The target is a YtkA-like protein, with the sequence: MEQETRTGEGIVAVRLIRKTDGSLVPDAVIFATRLDMQPDGMEGMKTSIEPLPSTEPGLYRFKVNLTMEGGWRLSLAAKIQGETGTLESRLTLKALP

The starting binder is a nanobody, with the sequence: QVQLVESGGGLVQAGGSLRLSCAASGRTSSIYLVAWFRRAPGKEREFVAAIKWREGDTYYTDSVKGRFTISRDHAKNTVSLQMNSLRPEDTAVYYCAATSSRRAALSSFSSWGQGTRVTVSA

The predicted pose of the binder on its target:
């Protein structure tokens, strides 16, 4: 999935869904995030990503600063309370001027 | 139309420091981003650090953050890489590269220096 956004500071919202049944994941604890330019072959170029309070169950918001035009990848890892294993998710963003 | 010349490489013991310099000449006003890349023997070239020519924003790969500092000297049209706390895994040929593209894809770096060798002995 690819979202378009503008360069600079912004908010990105991610909806976590279980692959098994498509249900929302309302109680994930996100413990790792990364925002880098892997889609443009520049994985080492990364920028800040900061979690924000959720506005609704299953929706996880982040303050980002997309410091360049081009392709960015948001990667996250989370634990779901009461479940074993790690949920991993990736989202592609296209930063426009 | 931009020429880049690196200098400052050499042999240093682990824990030591080196300062690399990249002198830019020609149409330097067209530069958007200057980056350092490195290639260790038998490995692919990897990104190390970058600085926006005009804005001064900096970027670092994870393995060098906190140890390396990229900077720009407006008067000399140079970009420097101060490398502290060097480790044997930092051994590589270091290349300076520049792009005029506002999209900093790897393929958009059209100006490259010749490279300068850094060797870090245990």
């Amino acid at each position: 999935m690819e979202q378009e956004t503008r360069t600079g500071e912004g908010i990105v919202a991610v909806r976590l869904i279980r692959k098994t049944d498509g249900s929302l994941v309302p109680d994930a604890v996100i413990f790792a995030t990364r925002l880098d330019m892997q889609p443009d072959g520049m994985e080492g170029m990364k920028t800040s990503i900061e979690p924000l309070p959720s506005t609704e169950p299953g929706l996880y918001r982040f303050k980002v600063n997309l410091t360049m035009e081009g392709g960015w990848r948001l990667s996250l890892a989370a634990k779901i309370q009461g479940e074993t294993g790690t949920l991993e998710s990736r989202l592609t963003l296209k930063a426009l001027p | 139309q931009v020429q880049l010349v690196e200098s400052g490489g050499g042999l240093v013991q682990a824990g030591g420091s080196l300062r690399l310099s990249c002198a830019a000449s020609g149409r330097t006003s067209s530069i958007y981003l200057v980056a350092w890349f490195r290639r260790a023997p038998g490995k692919e070239r990897e990104f190390v650090a970058a600085i926006k020519w005009r804005e001064g924003d900096t970027y670092y790969t994870d393995s060098v953050k906190g140890r390396f500092t990229i900077s720009r000297d407006h008067a000399k049209n140079t970009v420097s890489l101060q490398m502290n706390s060097l480790r044997p895994e930092d051994t590589a040929v270091y290349y300076c590269a520049a792009t005029s593209s506002r999209r900093a894809a790897l393929s958009s770096f059209s100006s490259w220096g010749q490279g300068t060798r850094v060797t870090v002995s245990a």

All structures and binding effects described here are computed, and none has been measured.

The first round makes the swap R103V in the binder's CDR3, and the variant is predicted to associate far less readily than the starting design. R103 forms a salt bridge with target D40 and rests against target G70. Valine has neither the charge nor the reach for that bridge, which may be why the variant finds no reliable placement on the target. R103 stays.

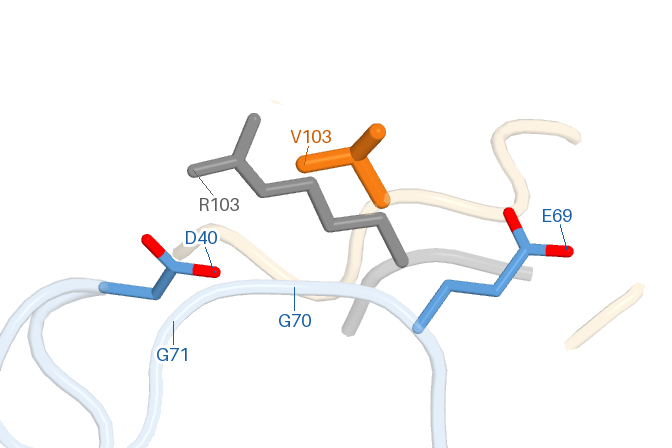
The R103V swap near target D40, E69, G70 and G71, with the old side chain in gray, the new one in orange and target residues in blue. Only one of the repeated predictions is pictured each time, with dashes for its possible hydrogen bonds; some don't hold up in repeat predictions, and the text doesn't count them.

The D57I variant, changed in CDR2, shows better predicted binding. D57 has no lasting contact with the target, whereas isoleucine lies against target T67, whose methyl group plausibly suits a nonpolar neighbor. The gain comes even though binder A105 loses its contact with target D40, and binder L106 loses its backbone hydrogen bond to D40 and its packing against target M42. This becomes the best design so far.

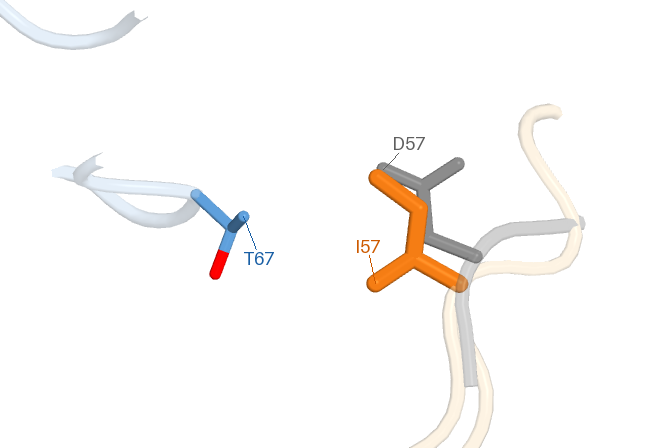
The D57I swap beside target T67.

The binder bearing R103E is predicted to underperform the best design so far by a wide margin. Glutamate puts a negative charge where arginine pairs with target D40, close to the equally acidic target E69. Repulsion is a likely reason that no convincing complex emerges, and the swap is dropped.

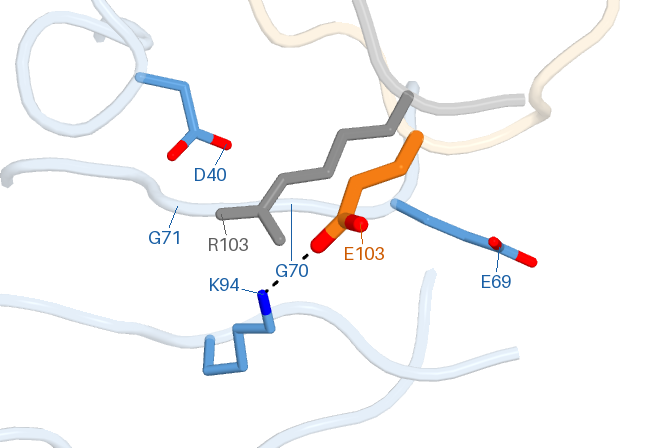
The R103E swap with target D40, E69, G70, G71 and K94.

With K52L in CDR2, the binder is expected to associate far less readily. K52 donates a hydrogen bond to the backbone of target T67 and lies along target M68. Leucine cannot make that bond and only grazes M68, while binder I57 and Y59 lose their packing against T67 and M68, respectively. New CDR3 contacts with target E69 and M37 apparently do not compensate, so K52 stays.

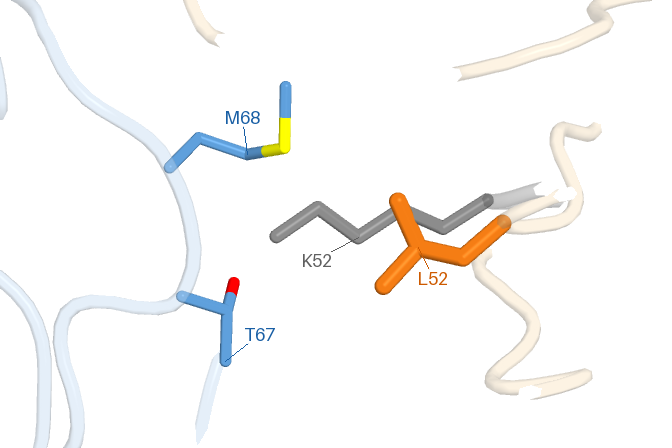
The K52L swap beside target T67 and M68.

The L33F variant, changed in CDR1, shows much poorer predicted binding. L33 sits against target M45, but with phenylalanine the binder has no well-defined position. Both side chains are hydrophobic, so the likely trouble is a rigid ring too large for the space. The swap is discarded.

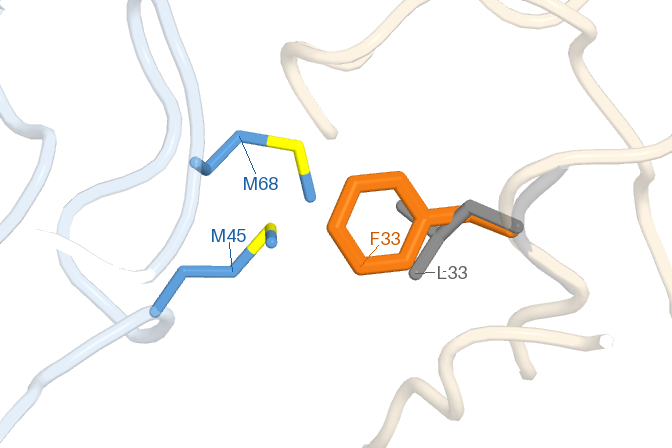
The L33F variant laid onto the earlier design's pose, with target M45 and M68.

The binder bearing R102V in CDR3 is predicted to fall far behind the best design so far. R102 both presses against target E69 and forms a salt bridge with it. Valine keeps the contact without the charge pairing, and binder A105 regains its contact with target D40. This suggests that touching E69 is no substitute for matching its charge, and R102 is retained.

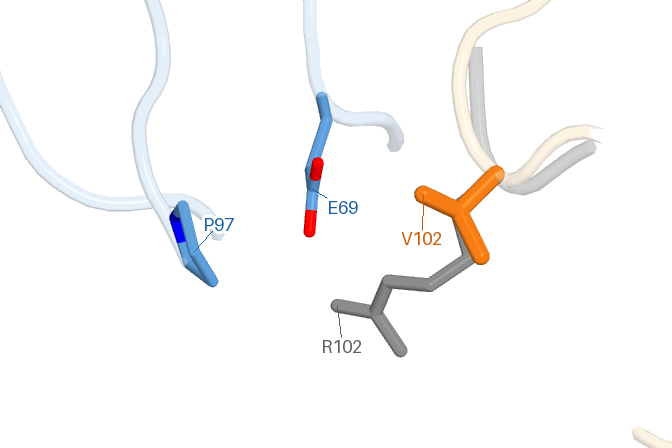
The R102V swap with target E69 and P97.

Swapping Y32W in CDR1 gives a binder expected to associate much less readily. In the best design so far, Y32 leans on target M68, which the larger tryptophan hardly meets. Binder I57 also leaves target T67, although A105 and L106 recover their contacts with target D40. The bigger ring may shift how the binder sits, and tyrosine is kept.

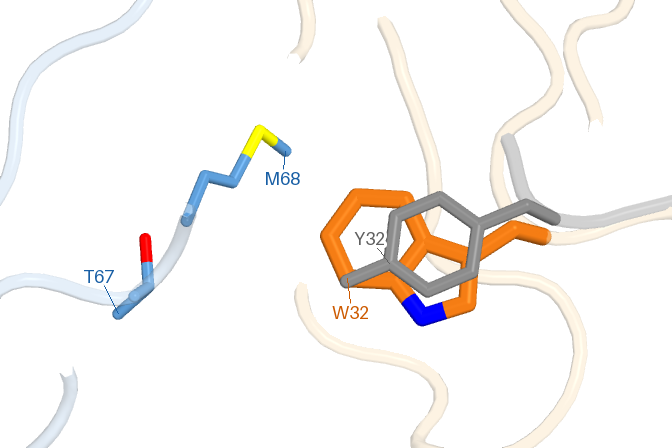
The Y32W swap near target T67 and M68.

The A104F variant, changed in CDR3, shows far poorer computed binding. The methyl group of A104 tucks against target M45, in a patch rich in methionines. Phenylalanine might seem a good chemical match, yet it yields no dependable bound arrangement, probably for lack of room. The swap is not kept.

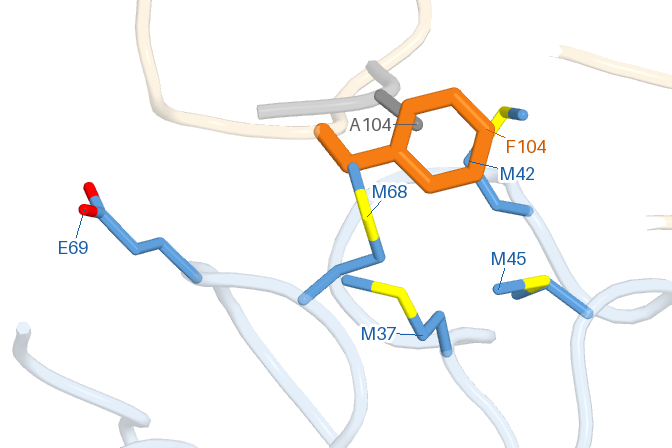
The A104F swap among target M37, M42, M45, M68 and E69.

The binder bearing L106V, also in CDR3, is predicted to underperform the best design so far. L106 only skims target D40 and M42, whereas V106 makes a backbone-to-backbone hydrogen bond with D40 and fits against target G41 and M42. These local gains do not explain the result. The cost may lie elsewhere, since binder I57 loses contact with target T67. Leucine stays.

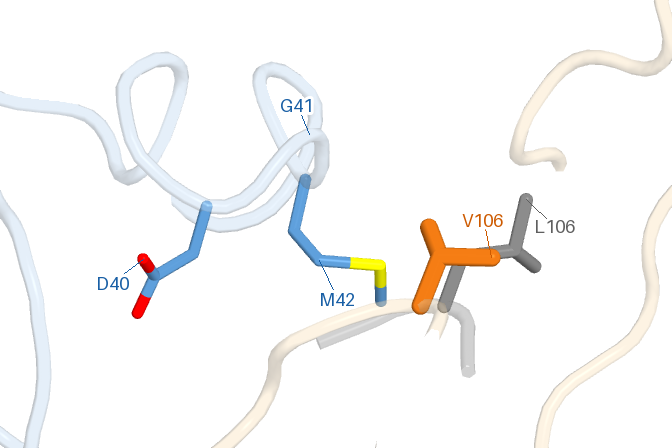
The L106V swap beside target D40, G41 and M42.

With A104M, the binder is expected to associate far less readily. Alanine's contact with target M45 gives way to a complex that cannot be modelled with confidence. Methionine is more flexible than phenylalanine, so this round points to bulk rather than rigidity as the difficulty. A104 is retained.

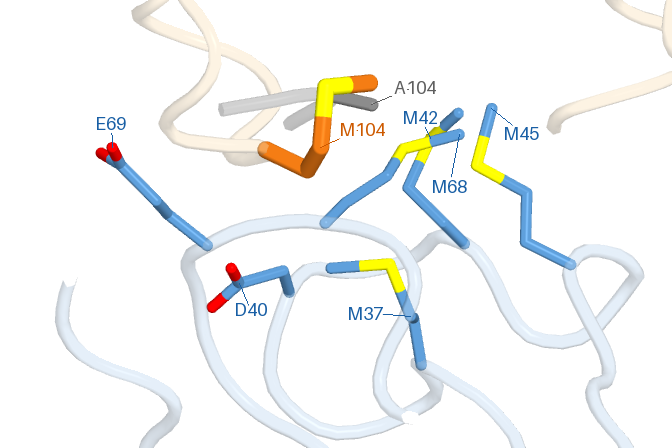
The A104M swap among target M37, D40, M42, M45, M68 and E69.

The A104L variant shows much poorer predicted binding. Leucine does find a place, against target M37 and M68 instead of M45. Binder A50 and A105 pick up contacts, but Y32, L33 and I57 lose theirs with target M68, M45 and T67, and binder R103 ends up near the positive charge of target K94. The extra volume seems to fit only by rearranging the interface, and alanine again stays.

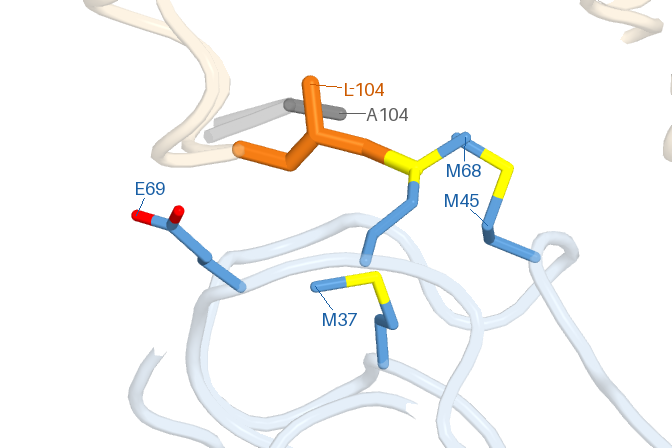
The A104L swap with target M37, M45, M68 and E69.

The binder bearing R103G is predicted to trail the best design so far by a long way. Glycine removes the side chain that meets target D40 and G70, and no trustworthy placement remains. Since it adds neither bulk nor negative charge, the simplest reading of all three swaps here is that arginine itself is missed. R103 is kept.

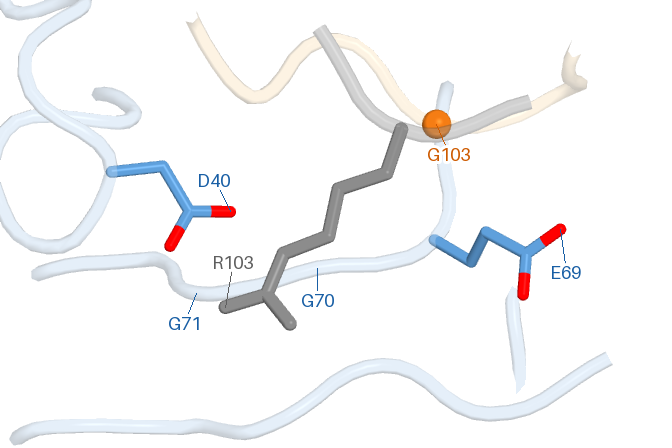
The R103G swap near target D40, E69, G70 and G71.

After the swap R102M, the binder is expected to associate much less readily. Methionine preserves much of arginine's length but cannot form the salt bridge with target E69, and the binding geometry becomes uncertain. Taken with R102V, this suggests that the positive charge matters. The swap is dropped.

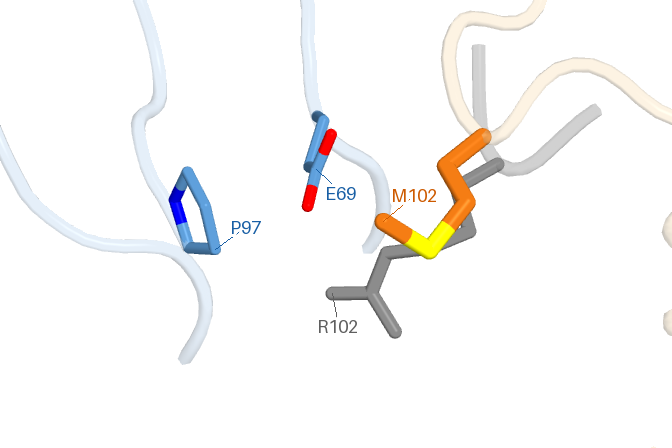
The R102M swap with target E69 and P97.

The I57N variant shows far poorer predicted binding. Isoleucine's packing against target T67 disappears and asparagine finds no steady partner, although binder A105 returns to target D40. Neutral asparagine and charged aspartate both fare worse than isoleucine, so the benefit of D57I probably comes from nonpolar contact more than from removing a charge. I57 stays.

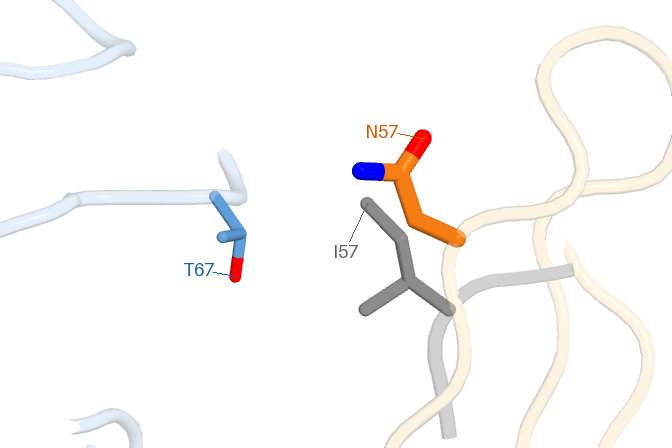
The I57N swap beside target T67.

The binder bearing A105S in CDR3 is predicted to outperform the best design so far. Both alanine and serine only brush target D40 and M42, and binder Y59 loses its packing against target M68, so the contacts do not account for the gain. A small hydroxyl may be more comfortable beside acidic D40, but that is conjecture. S105 is carried forward with I57.

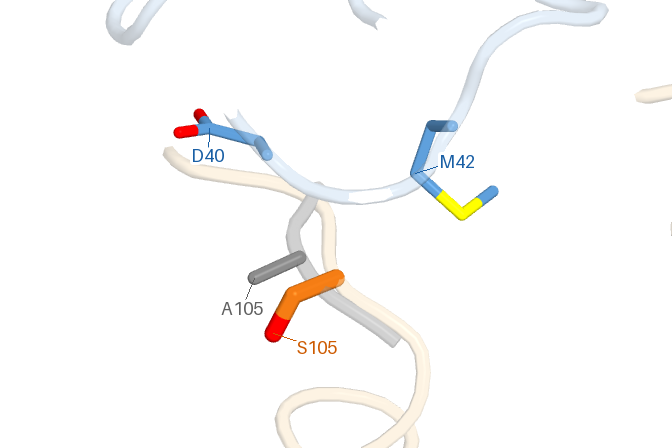
The A105S swap near target D40 and M42.

With L106R, the binder is expected to associate about as readily as the best design so far. Leucine's glancing contact with target M42 is exchanged for a hydrogen bond from arginine to the backbone of target G41. The position appears to tolerate a long, charged side chain without profiting from it, and L106 is kept.

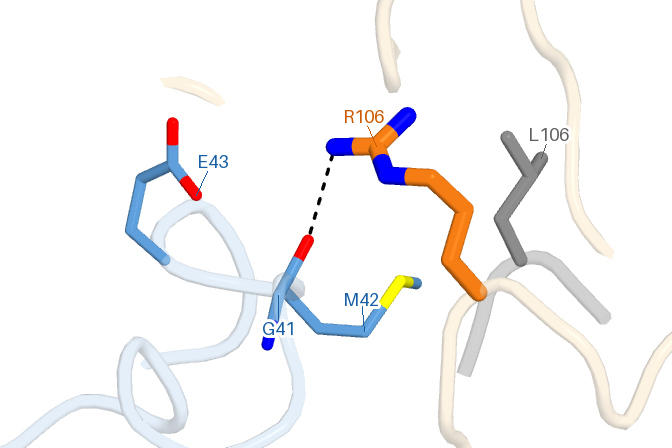
The L106R swap with target G41, M42 and E43.

The L33V variant shows better predicted binding. Where leucine touches target M45, the shorter valine settles against target M68. Binder Y59 and A104 also come to rest on M68, and L106 regains its backbone hydrogen bond with target D40. Considered alongside L33F, this suggests that less bulk here lets the surrounding loops seat more closely. The swap is kept.

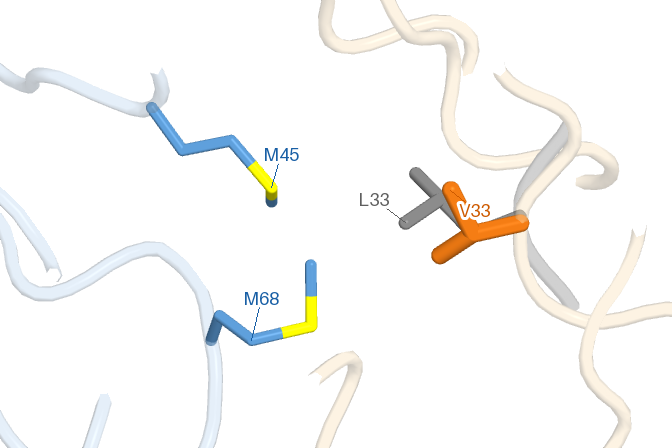
The L33V swap beside target M45 and M68.

The best design overall combines D57I, A105S and L33V. It is predicted to bind far better than the starting design, although its modelled interface is only moderately certain.

Its sequence is: QVQLVESGGGLVQAGGSLRLSCAASGRTSSIYVVAWFRRAPGKEREFVAAIKWREGITYYTDSVKGRFTISRDHAKNTVSLQMNSLRPEDTAVYYCAATSSRRASLSSFSSWGQGTRVTVSA

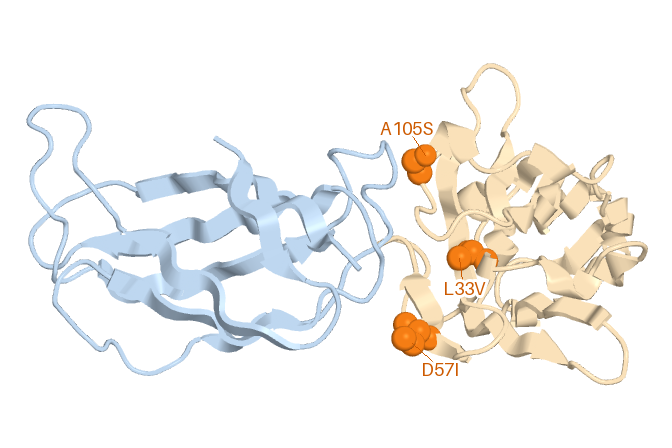
The whole final complex, with the target in pale blue, the binder in pale orange and the side chains changed by L33V, D57I and A105S as orange spheres.

The predictions favor a binder that covers this target's methionines with closely fitting side chains. Binder Y32, V33, K52, Y59 and A104 gather around target M68, while F37, F47, L106 and F109 cover target M42, and F47 and Y59 meet target M45. At target T67, they favor nonpolar isoleucine at binder position 57 and lysine at 52 to hydrogen-bond with the backbone. Y59 also hydrogen-bonds to T67, and binder D62 forms salt bridges with target R34 and K46, though no swap tests these two residues or the phenylalanines.

In CDR3, the predictions favor arginine at both 102 and 103, facing the target's acidic loops. R102 pairs with target E69. R103 bridges to target D40 in earlier designs but lies against E69 and G70 in the final one, so its value may extend beyond a single salt bridge. Serine is preferred to alanine at 105, and 106 accepts leucine or arginine more readily than valine.

The changes to avoid are extra bulk at binder positions 32, 33 and 104, loss of the positive side chains at 52, 102 and 103, and small polar residues at 57. New contacts alone are a poor guide, since every variant that gains some while losing the contact between binder position 57 and target T67 is predicted to bind less well.